Antibody substitutions against sensory rhodopsin transducer

Target, sensory rhodopsin transducer: MEAYGEKVWLIPDAYFPTYSSGRFPSHEAVCLLNTGERDANVELTLFFEEREPLTGFCVTCPAARTRHVRMDQLKSEEGHGIPAGVPYSILVQSDIPIVVQYSRMDTTQAEMALMTTMAYQGNGNGR

Starting antibody Fv (heavy chain H: and light chain L:, each numbered sequentially): VH: EVQLVQSGAEVKKPGESLKISCKGSGYTFSDSFIAWVRQMPGKGLEWMGMILLPWSYTRYSPSFQGQVTISADKSITTAYLQWSSLKASDTAMYYCARGDLFDFSLLDYWGQGTLVTVSS VL: DIVMTQTPLSSPVTLGQPASISCRSSQSLDRPFIRPRLSWLQQRPGQPPRLLIYKVTDRASGVPDRFSGSGAGTDFTLKISRVEAEDVGVYYCMQGRKLPYTFGGGTKVEIK

Predicted starting complex, target first:
Amino acid sequence: MEAYGEKVWLIPDAYFPTYSSGRFPSHEAVCLLNTGERDANVELTLFFEEREPLTGFCVTCPAARTRHVRMDQLKSEEGHGIPAGVPYSILVQSDIPIVVQYSRMDTTQAEMALMTTMAYQGNGNGR
Amino acid sequence: EVQLVQSGAEVKKPGESLKISCKGSGYTFSDSFIAWVRQMPGKGLEWMGMILLPWSYTRYSPSFQGQVTISADKSITTAYLQWSSLKASDTAMYYCARGDLFDFSLLDYWGQGTLVTVSS
Amino acid sequence: DIVMTQTPLSSPVTLGQPASISCRSSQSLDRPFIRPRLSWLQQRPGQPPRLLIYKVTDRASGVPDRFSGSGAGTDFTLKISRVEAEDVGVYYCMQGRKLPYTFGGGTKVEIK
């Protein structure tokens, strides 16, 4: 059975706040859906305005499962975490088709802000 | 100016414990990593491991995993290398180096070295 | 582990003449979106190592332009265009592509 989705996804706008207010910590999630029959091996590459990309953020989404990746808990192969307080973009690459959603909760003030979006599919025009 | 100042030379006996230090100054200590590098007498350089200071996360070379402990105290901008039980084969020069979190081969500032001599 | 092999082991050079040091990795250091994590270090007699080159070609602060790096994949070169007396020492390459990070065995540069 072929998995639904795409192998490449793009999230142009990501940001992890440096602090939280109230009971709920600020955080981001990259949510993966694997409808296939084998585990999805997924790598995230982070792009920045002023710095070279960070690579080596690898996760697995088991067959017929979802995985909600907390960006604030994610580490690269070398142990590098996601920089807080810096805008970045996310390239998501998978060895089998998956579906990707991004969400962010900003609790830097009492009026919490929540947003979610499907990632942009990266196979439209080549490159 | 960026400086890494290491603790002084040590003369120890096999079986003794030891903790050597590397104090960073002149930069934001927690925005980097500290690597430890061994140089045995007359030999080349060996990467022992590192501590990624924003998260206090450590990584070790397999050759040194379980042989040493790397740690840091950010409040005094100091990284440590520690042995619970020294061996004669631990006799060497030990360097600390500051590294860049975007390029782990970029070790731009080095301490002066700490000579550790282990003999009976 | 990625093995870094340096040649030559010793490079006696006439003052003012060029020197060239080779570093070969057992695996490619290429990685998407970033330049290879390959550095060159200099260790003068009795001193700690000093960074000369990072990201294959970029000179560290205070490093004279007579030092240059080149290469890709598995093959990298450090060149000194005109060797000076202060350049005596041992030179190491280092890879930061894959844990554990590894150094080459070193190349001793001497004035003959």
């Amino acid at each position: 059975m072929e998995a639904y989705g795409e192998k490449v996804w793009l999230i142009p706008d990501a940001y992890f706040p440096t602090y939280s207010s109230g009971r709920f910590p600020s955080h981001e999630a990259v949510c993966l859906l694997n409808t296939g029959e084998r585990d999805a091996n997924v790598e995230l590459t982070l792009f920045f305005e002023e710095r070279e990309p960070l690579t080596g953020f690898c996760v697995t989404c088991p067959a017929a499962r979802t995985r909600h990746v907390r960006m604030d808990q994610l580490k690269s192969e070398e142990g590098h975490g996601i920089p807080a307080g810096v805008p970045y973009s996310i390239l998501v690459q998978s060895d089998i088709p998956i579906v990707v959603q991004y969400s962010r909760m900003d609790t830097t003030q009492a009026e919490m802000a929540l947003m979610t979006t499907m990632a942009y599919q990266g196979n439209g025009n080549g490159r | 100016e960026v400086q890494l100042v290491q603790s002084g030379a040590e003369v120890k006996k096999p079986g003794e414990s030891l903790k050597i230090s590397c104090k960073g100054s002149g930069y934001t200590f927690s925005d980097s990593f500290i690597a430890w590098v061994r140089q045995m007498p007359g030999k080349g350089l060996e990467w022992m491991g590192m501590i990624l200071l924003p998260w206090s996360y450590t990584r070790y070379s397999p050759s040194f995993q379980g042989q040493v402990t790397i740690s840091a105290d950010k409040s005094i901008t100091t990284a440590y290398l520690q042995w619970s039980s020294l061996k004669a084969s631990d006799t060497a020069m030990y360097y600390c180096a500051r590294g860049d979190l975007f390029d782990f081969s970029l070790l731009d500032y080095w301490g002066q070295g700490t000579l550790v001599t282990v003999s009976s | 582990d990625i093995v870094m092999t340096q040649t030559p082991l010793s490079s006696p050079v006439t003052l003012g003449q060029p020197a060239s040091i080779s570093c070969r990795s057992s695996q490619s250091l290429d990685r998407p979106f970033i330049r290879p994590r390959l550095s060159w270090l200099q260790q003068r007699p009795g001193q700690p190592p000093r960074l000369l080159i990072y990201k294959v070609t970029d000179r560290a602060s205070g490093v004279p332009d007579r030092f240059s790096g080149s290469g890709a994949g598995t093959d990298f070169t450090l060149k000194i265009s005109r060797v000076e007396a202060e350049d005596v020492g041992v030179y190491y390459c280092m890879q930061g592509r894959k844990l554990p990070y590894t150094f080459g065995g070193g190349t001793k540069v001497e004035i003959k």

All structures and binding effects here are computed estimates that await testing at the bench.

Could you tell me whether the H:p.Tyr57Asn substitution tends to improve or spoil binding to the target?

Result: It is predicted to improve it greatly, and this variant becomes the baseline, the design on which further substitutions are made. In CDR-H2, the tyrosine rests against target Gly79, whereas asparagine hydrogen-bonds to that residue's backbone. H:Arg59 and L:Tyr101 also gain hydrogen bonds to the same target loop. A smaller polar side chain probably suits the backbone that glycine leaves exposed.

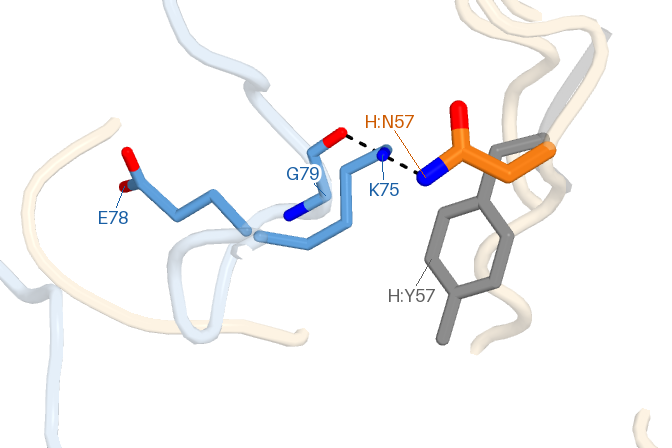
H:p.Tyr57Asn beside target Lys75, Glu78 and Gly79, with the old side chain gray, the new one orange and target residues blue. Throughout, dashed lines are the polar contacts of just the one model drawn; a bond that most other predictions lack is treated as absent in the text.

Is L:p.Phe33His/L:p.Tyr101Phe expected to be affinity-enhancing or affinity-reducing?

Result: Expected to be sharply reducing. In the baseline, L:Phe33 of CDR-L1 sits on a largely nonpolar patch of target Thr45, Phe47, Pro53 and Leu91, while L:Tyr101 of CDR-L3 hydrogen-bonds to target Glu78. Histidine is more polar than phenylalanine, and phenylalanine lacks tyrosine's hydroxyl. Either change could matter, but the variant cannot be placed reliably on the target.

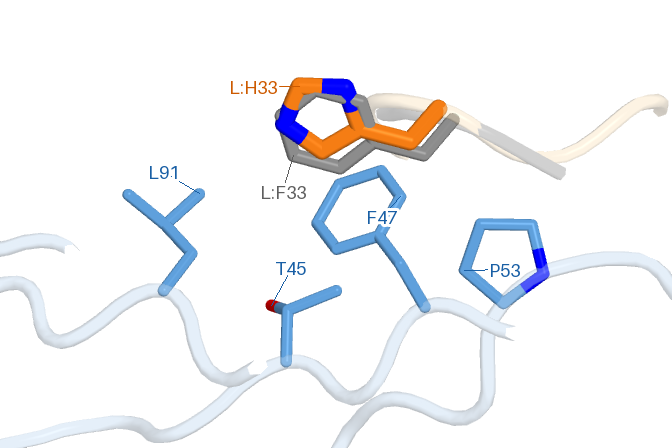
L:p.Phe33His with target Thr45, Phe47, Pro53 and Leu91.

Would H:p.Arg59Glu/L:p.Gly96Tyr leave the antibody binding any differently from the baseline?

Result: Yes, far more weakly, as modelled. H:Arg59 of CDR-H2 donates hydrogen bonds to the backbone of target Ser76 and Glu77. Glutamate cannot, and its charge may be unwelcome beside this acidic loop. Position L:96 only grazes target Glu78 with either residue, and new salt bridges elsewhere do not rescue the pair.

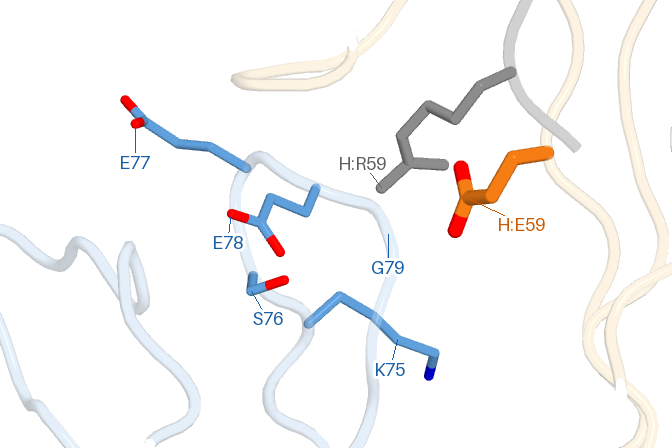
H:p.Arg59Glu along the target loop from Lys75 to Gly79.

Does H:p.Phe104Pro/L:p.Asp30Val compromise recognition of the target?

Result: No, predicted recognition improves, and both substitutions join the baseline. Proline in CDR-H3 lies against target His80 as phenylalanine did, and position L:30 makes no lasting contact before or after. Nearby, H:Phe33 now meets target His80, and H:Phe102 meets target Phe48 and Leu54. Proline may steady its loop, or losing aspartate may ease the approach to an acidic surface; their effects cannot be separated here.

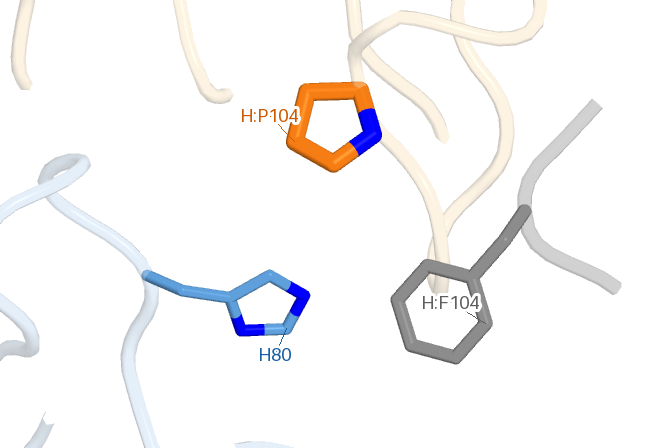
H:p.Phe104Pro beside target His80, with the earlier antibody overlaid on the new pose.

What is the net effect on binding when the baseline is altered to give H:p.Met50Leu/H:p.Phe102Asn?

Result: A predicted net loss. H:Phe102 of CDR-H3 nestles among target Phe48, Arg51, Leu54 and Pro83. Asparagine instead hydrogen-bonds to target Arg51 and the Glu52 backbone, which may be poor compensation for the buried ring. Position H:50 also loses a faint touch on target Glu78.

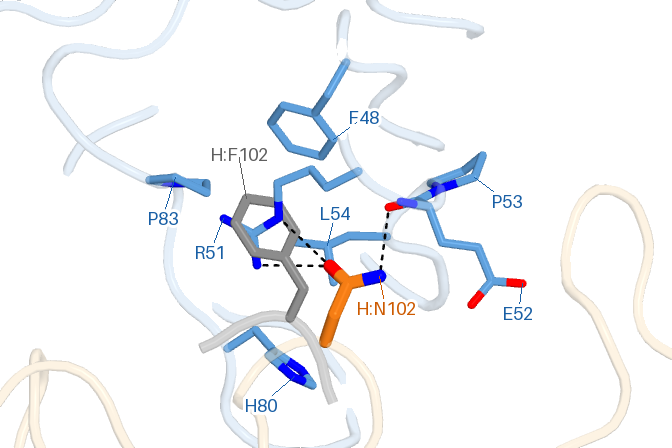
H:p.Phe102Asn among target Phe48, Arg51, Glu52, Leu54 and Pro83.

Would you say that L:p.Phe33Tyr tends to improve or spoil binding?

Result: It seems to do neither in the prediction, so the baseline keeps phenylalanine. Both rings cover target Thr45, Phe47, Pro53 and Leu91, suggesting that this patch tolerates the added hydroxyl without rewarding it.

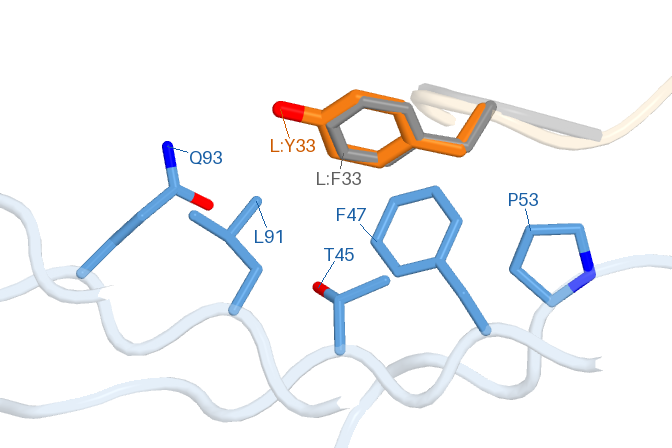
L:p.Phe33Tyr with target Thr45, Phe47, Pro53, Leu91 and Gln93.

Is H:p.Phe102Leu expected to enhance or reduce affinity?

Result: Expected to reduce it. Leucine still touches target Arg51 and Leu54 but no longer reaches Phe48 or Pro83. Since this substitution stands alone, it suggests that being hydrophobic is not enough here, and that the ring's size and shape matter.

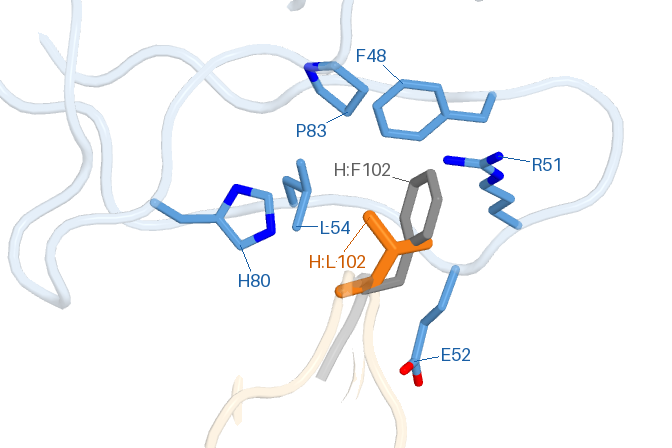
H:p.Phe102Leu among target Phe48, Arg51, Leu54 and Pro83.

Would the H:p.Arg59Gly variant bind any differently from the baseline?

Result: Yes, it is predicted to bind much more weakly. Arginine lies along target Glu78 and Gly79, and glycine has no side chain to replace it. H:Phe33 also loses target His80, and H:Phe102 loses target Pro83. No negative charge is introduced this time, so the arginine itself appears valuable.

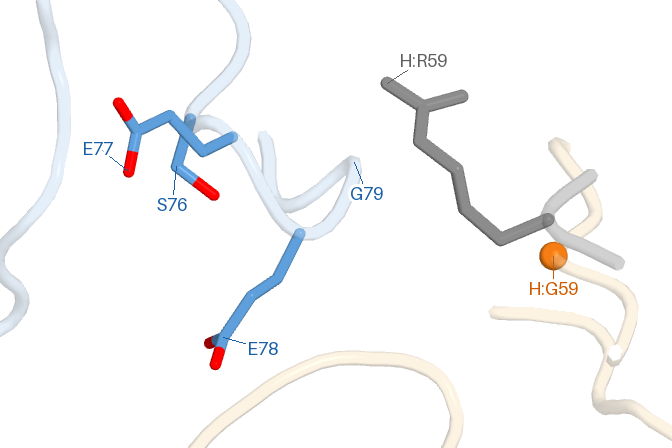
H:p.Arg59Gly beside target Ser76, Glu77, Glu78 and Gly79.

Does H:p.Leu52Asn/H:p.Trp55Tyr/L:p.Arg35Lys compromise recognition of the target?

Result: Yes, modelled recognition suffers. In CDR-H2, asparagine replaces a loosely touching leucine and hydrogen-bonds to the target Gly79 backbone. Tyrosine bonds to the target Gly81 backbone but gives up tryptophan's contact with Ile82. In CDR-L1, lysine loses the hold that L:Arg35 has on target Glu52. The new hydrogen bonds apparently fail to offset the losses, though no single substitution can be blamed.

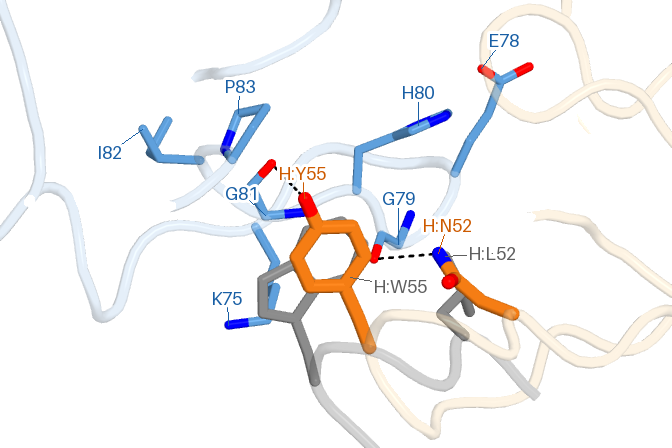
H:p.Leu52Asn/H:p.Trp55Tyr with target Lys75 and Glu78 through Pro83.

What is the net effect on binding of H:p.Leu52Gly/L:p.Arg35Gln/L:p.Lys55His?

Result: A computed net loss. L:Lys55 of CDR-L2 forms a salt bridge with target Glu52, which the shorter, mostly neutral histidine scarcely reaches. L:Gln35 keeps the hydrogen bond from its own backbone to that glutamate but loses arginine's packing, and H:Gly52 gives up only marginal contacts. A looser grip on target Glu52 is a plausible cause.

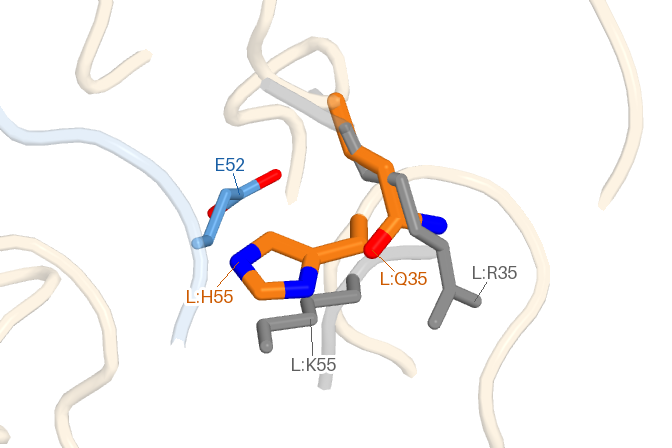
L:p.Arg35Gln/L:p.Lys55His around target Glu52.

Could you tell me whether H:p.Asn57His tends to improve or spoil binding?

Result: It is predicted to do neither, and asparagine stays. Histidine preserves the hydrogen bond to the target Gly79 backbone and leans on target Lys75, while other contacts come and go. That shared bond may explain why the two residues perform alike.

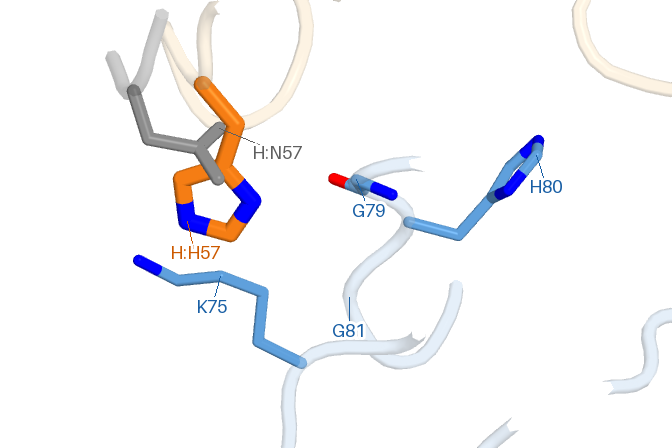
H:p.Asn57His beside target Lys75, Gly79, His80 and Gly81.

Is H:p.Phe33Val/H:p.Trp55Tyr/H:p.Phe102Asp expected to be affinity-enhancing or affinity-reducing?

Result: Expected to be reducing. Valine in CDR-H1 loses target His80, and tyrosine trades target Lys75 and Ile82 for a hydrogen bond to the Gly81 backbone. Aspartate forms a salt bridge with target Arg51 but abandons Phe48, Leu54 and Pro83. This fits the apparent preference for a ring at H:102, although the other substitutions may contribute.

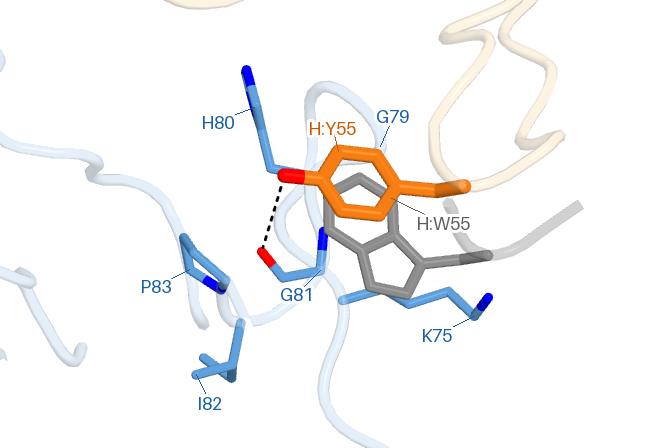
H:p.Trp55Tyr with target Lys75, His80, Gly81 and Ile82.

Would H:p.Phe33Val/L:p.Pro32His/L:p.Tyr101Arg leave the antibody binding any differently from the baseline?

Result: Yes, more strongly in the prediction, and all three substitutions enter the baseline. L:Arg101 forms a salt bridge with target Glu78, where tyrosine only rests against it. H:Val33 loses target His80, and L:His32 loses proline's slight touch on target Thr55. Meanwhile H:Leu52 settles onto target His80, and L:Arg31 loses its own bridge to Glu78. These mixed changes do not reveal which substitution helps.

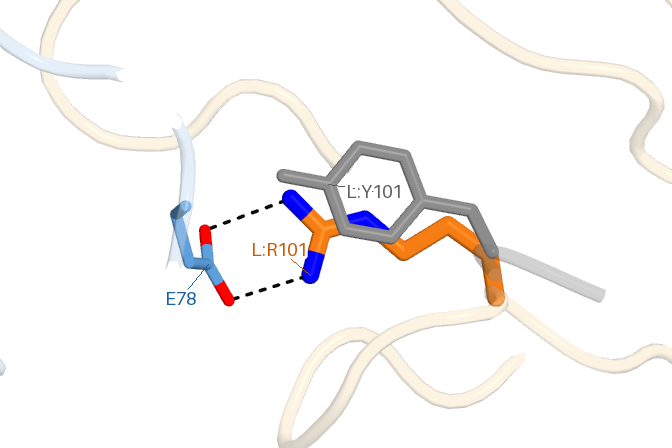
L:p.Tyr101Arg beside target Glu78.

Does the reversion L:p.Arg101Tyr compromise recognition of the target?

Result: No, predicted recognition is essentially unaffected, and the baseline retains arginine. Tyrosine hydrogen-bonds to target Glu78, and L:Arg31 recovers its salt bridge there while losing one to target Glu43. Either partner seems to satisfy Glu78, so the preceding gain is unlikely to come from L:Arg101 alone.

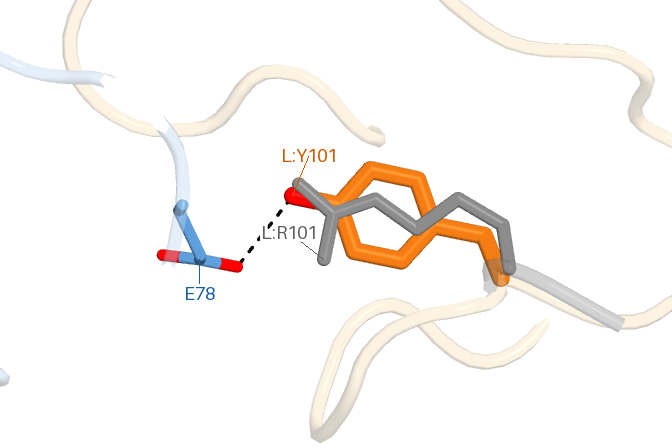
L:p.Arg101Tyr beside target Glu78.

What is the net effect on binding when the baseline is altered to give L:p.Arg31Asn/L:p.Ile34Gly?

Result: A large predicted loss. In the baseline's CDR-L1, L:Arg31 pairs with target Glu43 and hydrogen-bonds to Thr55, while L:Ile34 covers target Glu52, Pro53 and Thr55. Removing both a charge and a nonpolar side chain probably undermines this loop's hold, but the variant yields no trustworthy bound structure to inspect.

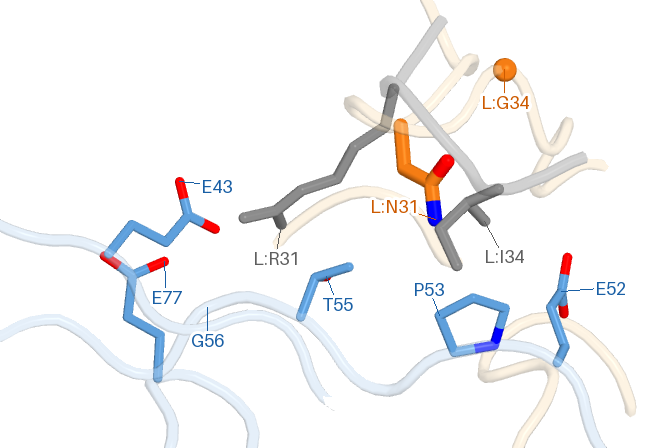
L:p.Arg31Asn/L:p.Ile34Gly overlaid on the baseline pose, near target Glu43, Glu52, Pro53 and Thr55.

Would you say that H:p.Leu52Asp/L:p.Arg37Lys/L:p.Arg101Lys tends to improve or spoil binding?

Result: It is predicted to spoil it badly. In the baseline, H:Leu52 rests on target Gly79 and His80, L:Arg37 bridges target Glu52 and Glu78, and L:Arg101 also pairs with Glu78. Lysine keeps the charge but lacks arginine's broad hydrogen-bonding tip, and aspartate brings negative charge toward an acidic loop. Both explanations remain tentative because the variant's placement is uncertain.

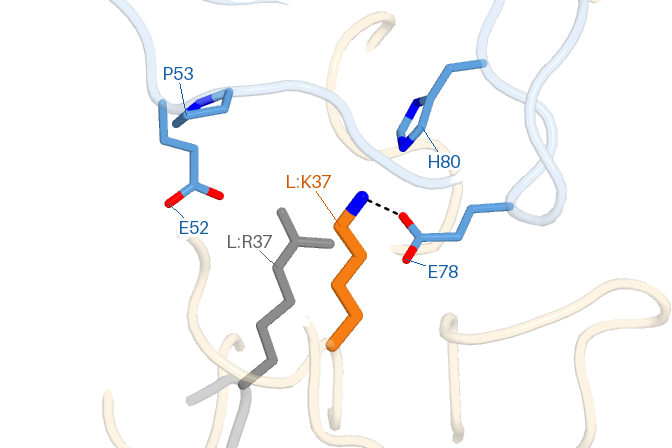
L:p.Arg37Lys with target Glu52, Pro53, Glu78 and His80.

The best design overall carries H:p.Phe33Val/H:p.Tyr57Asn/H:p.Phe104Pro and L:p.Asp30Val/L:p.Pro32His/L:p.Tyr101Arg. Its interface is modelled with confidence, and it is predicted to bind far better than the starting antibody.

Its sequence is: VH: EVQLVQSGAEVKKPGESLKISCKGSGYTFSDSVIAWVRQMPGKGLEWMGMILLPWSNTRYSPSFQGQVTISADKSITTAYLQWSSLKASDTAMYYCARGDLFDPSLLDYWGQGTLVTVSS VL: DIVMTQTPLSSPVTLGQPASISCRSSQSLVRHFIRPRLSWLQQRPGQPPRLLIYKVTDRASGVPDRFSGSGAGTDFTLKISRVEAEDVGVYYCMQGRKLPRTFGGGTKVEIK

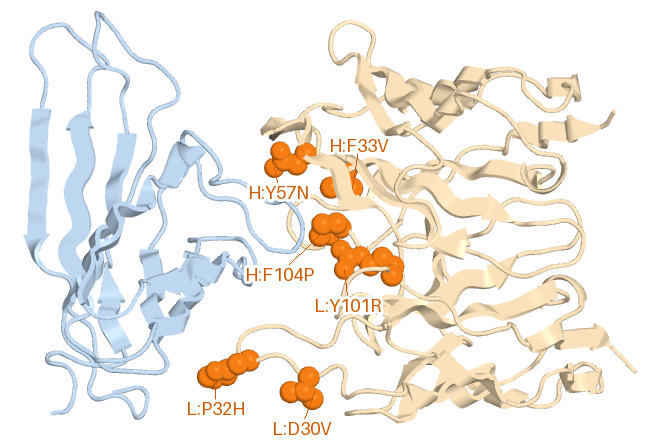
The final complex, with the target pale blue, the antibody pale orange and side chains that differ from the start as orange spheres.

The predictions favor a binder that combines aromatic packing with positive charge. At H:102, phenylalanine suits target Phe48, Arg51 and Leu54, and at L:33 either phenylalanine or tyrosine suits the patch around target Phe47 and Leu91. Along the target loop from Ser76 to Pro83, they favor arginine at H:59 and a compact hydrogen-bond donor, asparagine or histidine, at H:57. Arginine and tyrosine serve about equally at L:101.

On the less direct evidence of combined substitutions, they also favor keeping H:Trp55 and L:Ile34 for packing, and L:Arg31, L:Arg37 and L:Lys55 opposite the target's Glu43, Glu52 and Glu78. They disfavor placing acidic side chains near target Glu77 and Glu78, cutting contact residues back to glycine, and giving up a well-seated ring at H:102 for a hydrogen bond or salt bridge.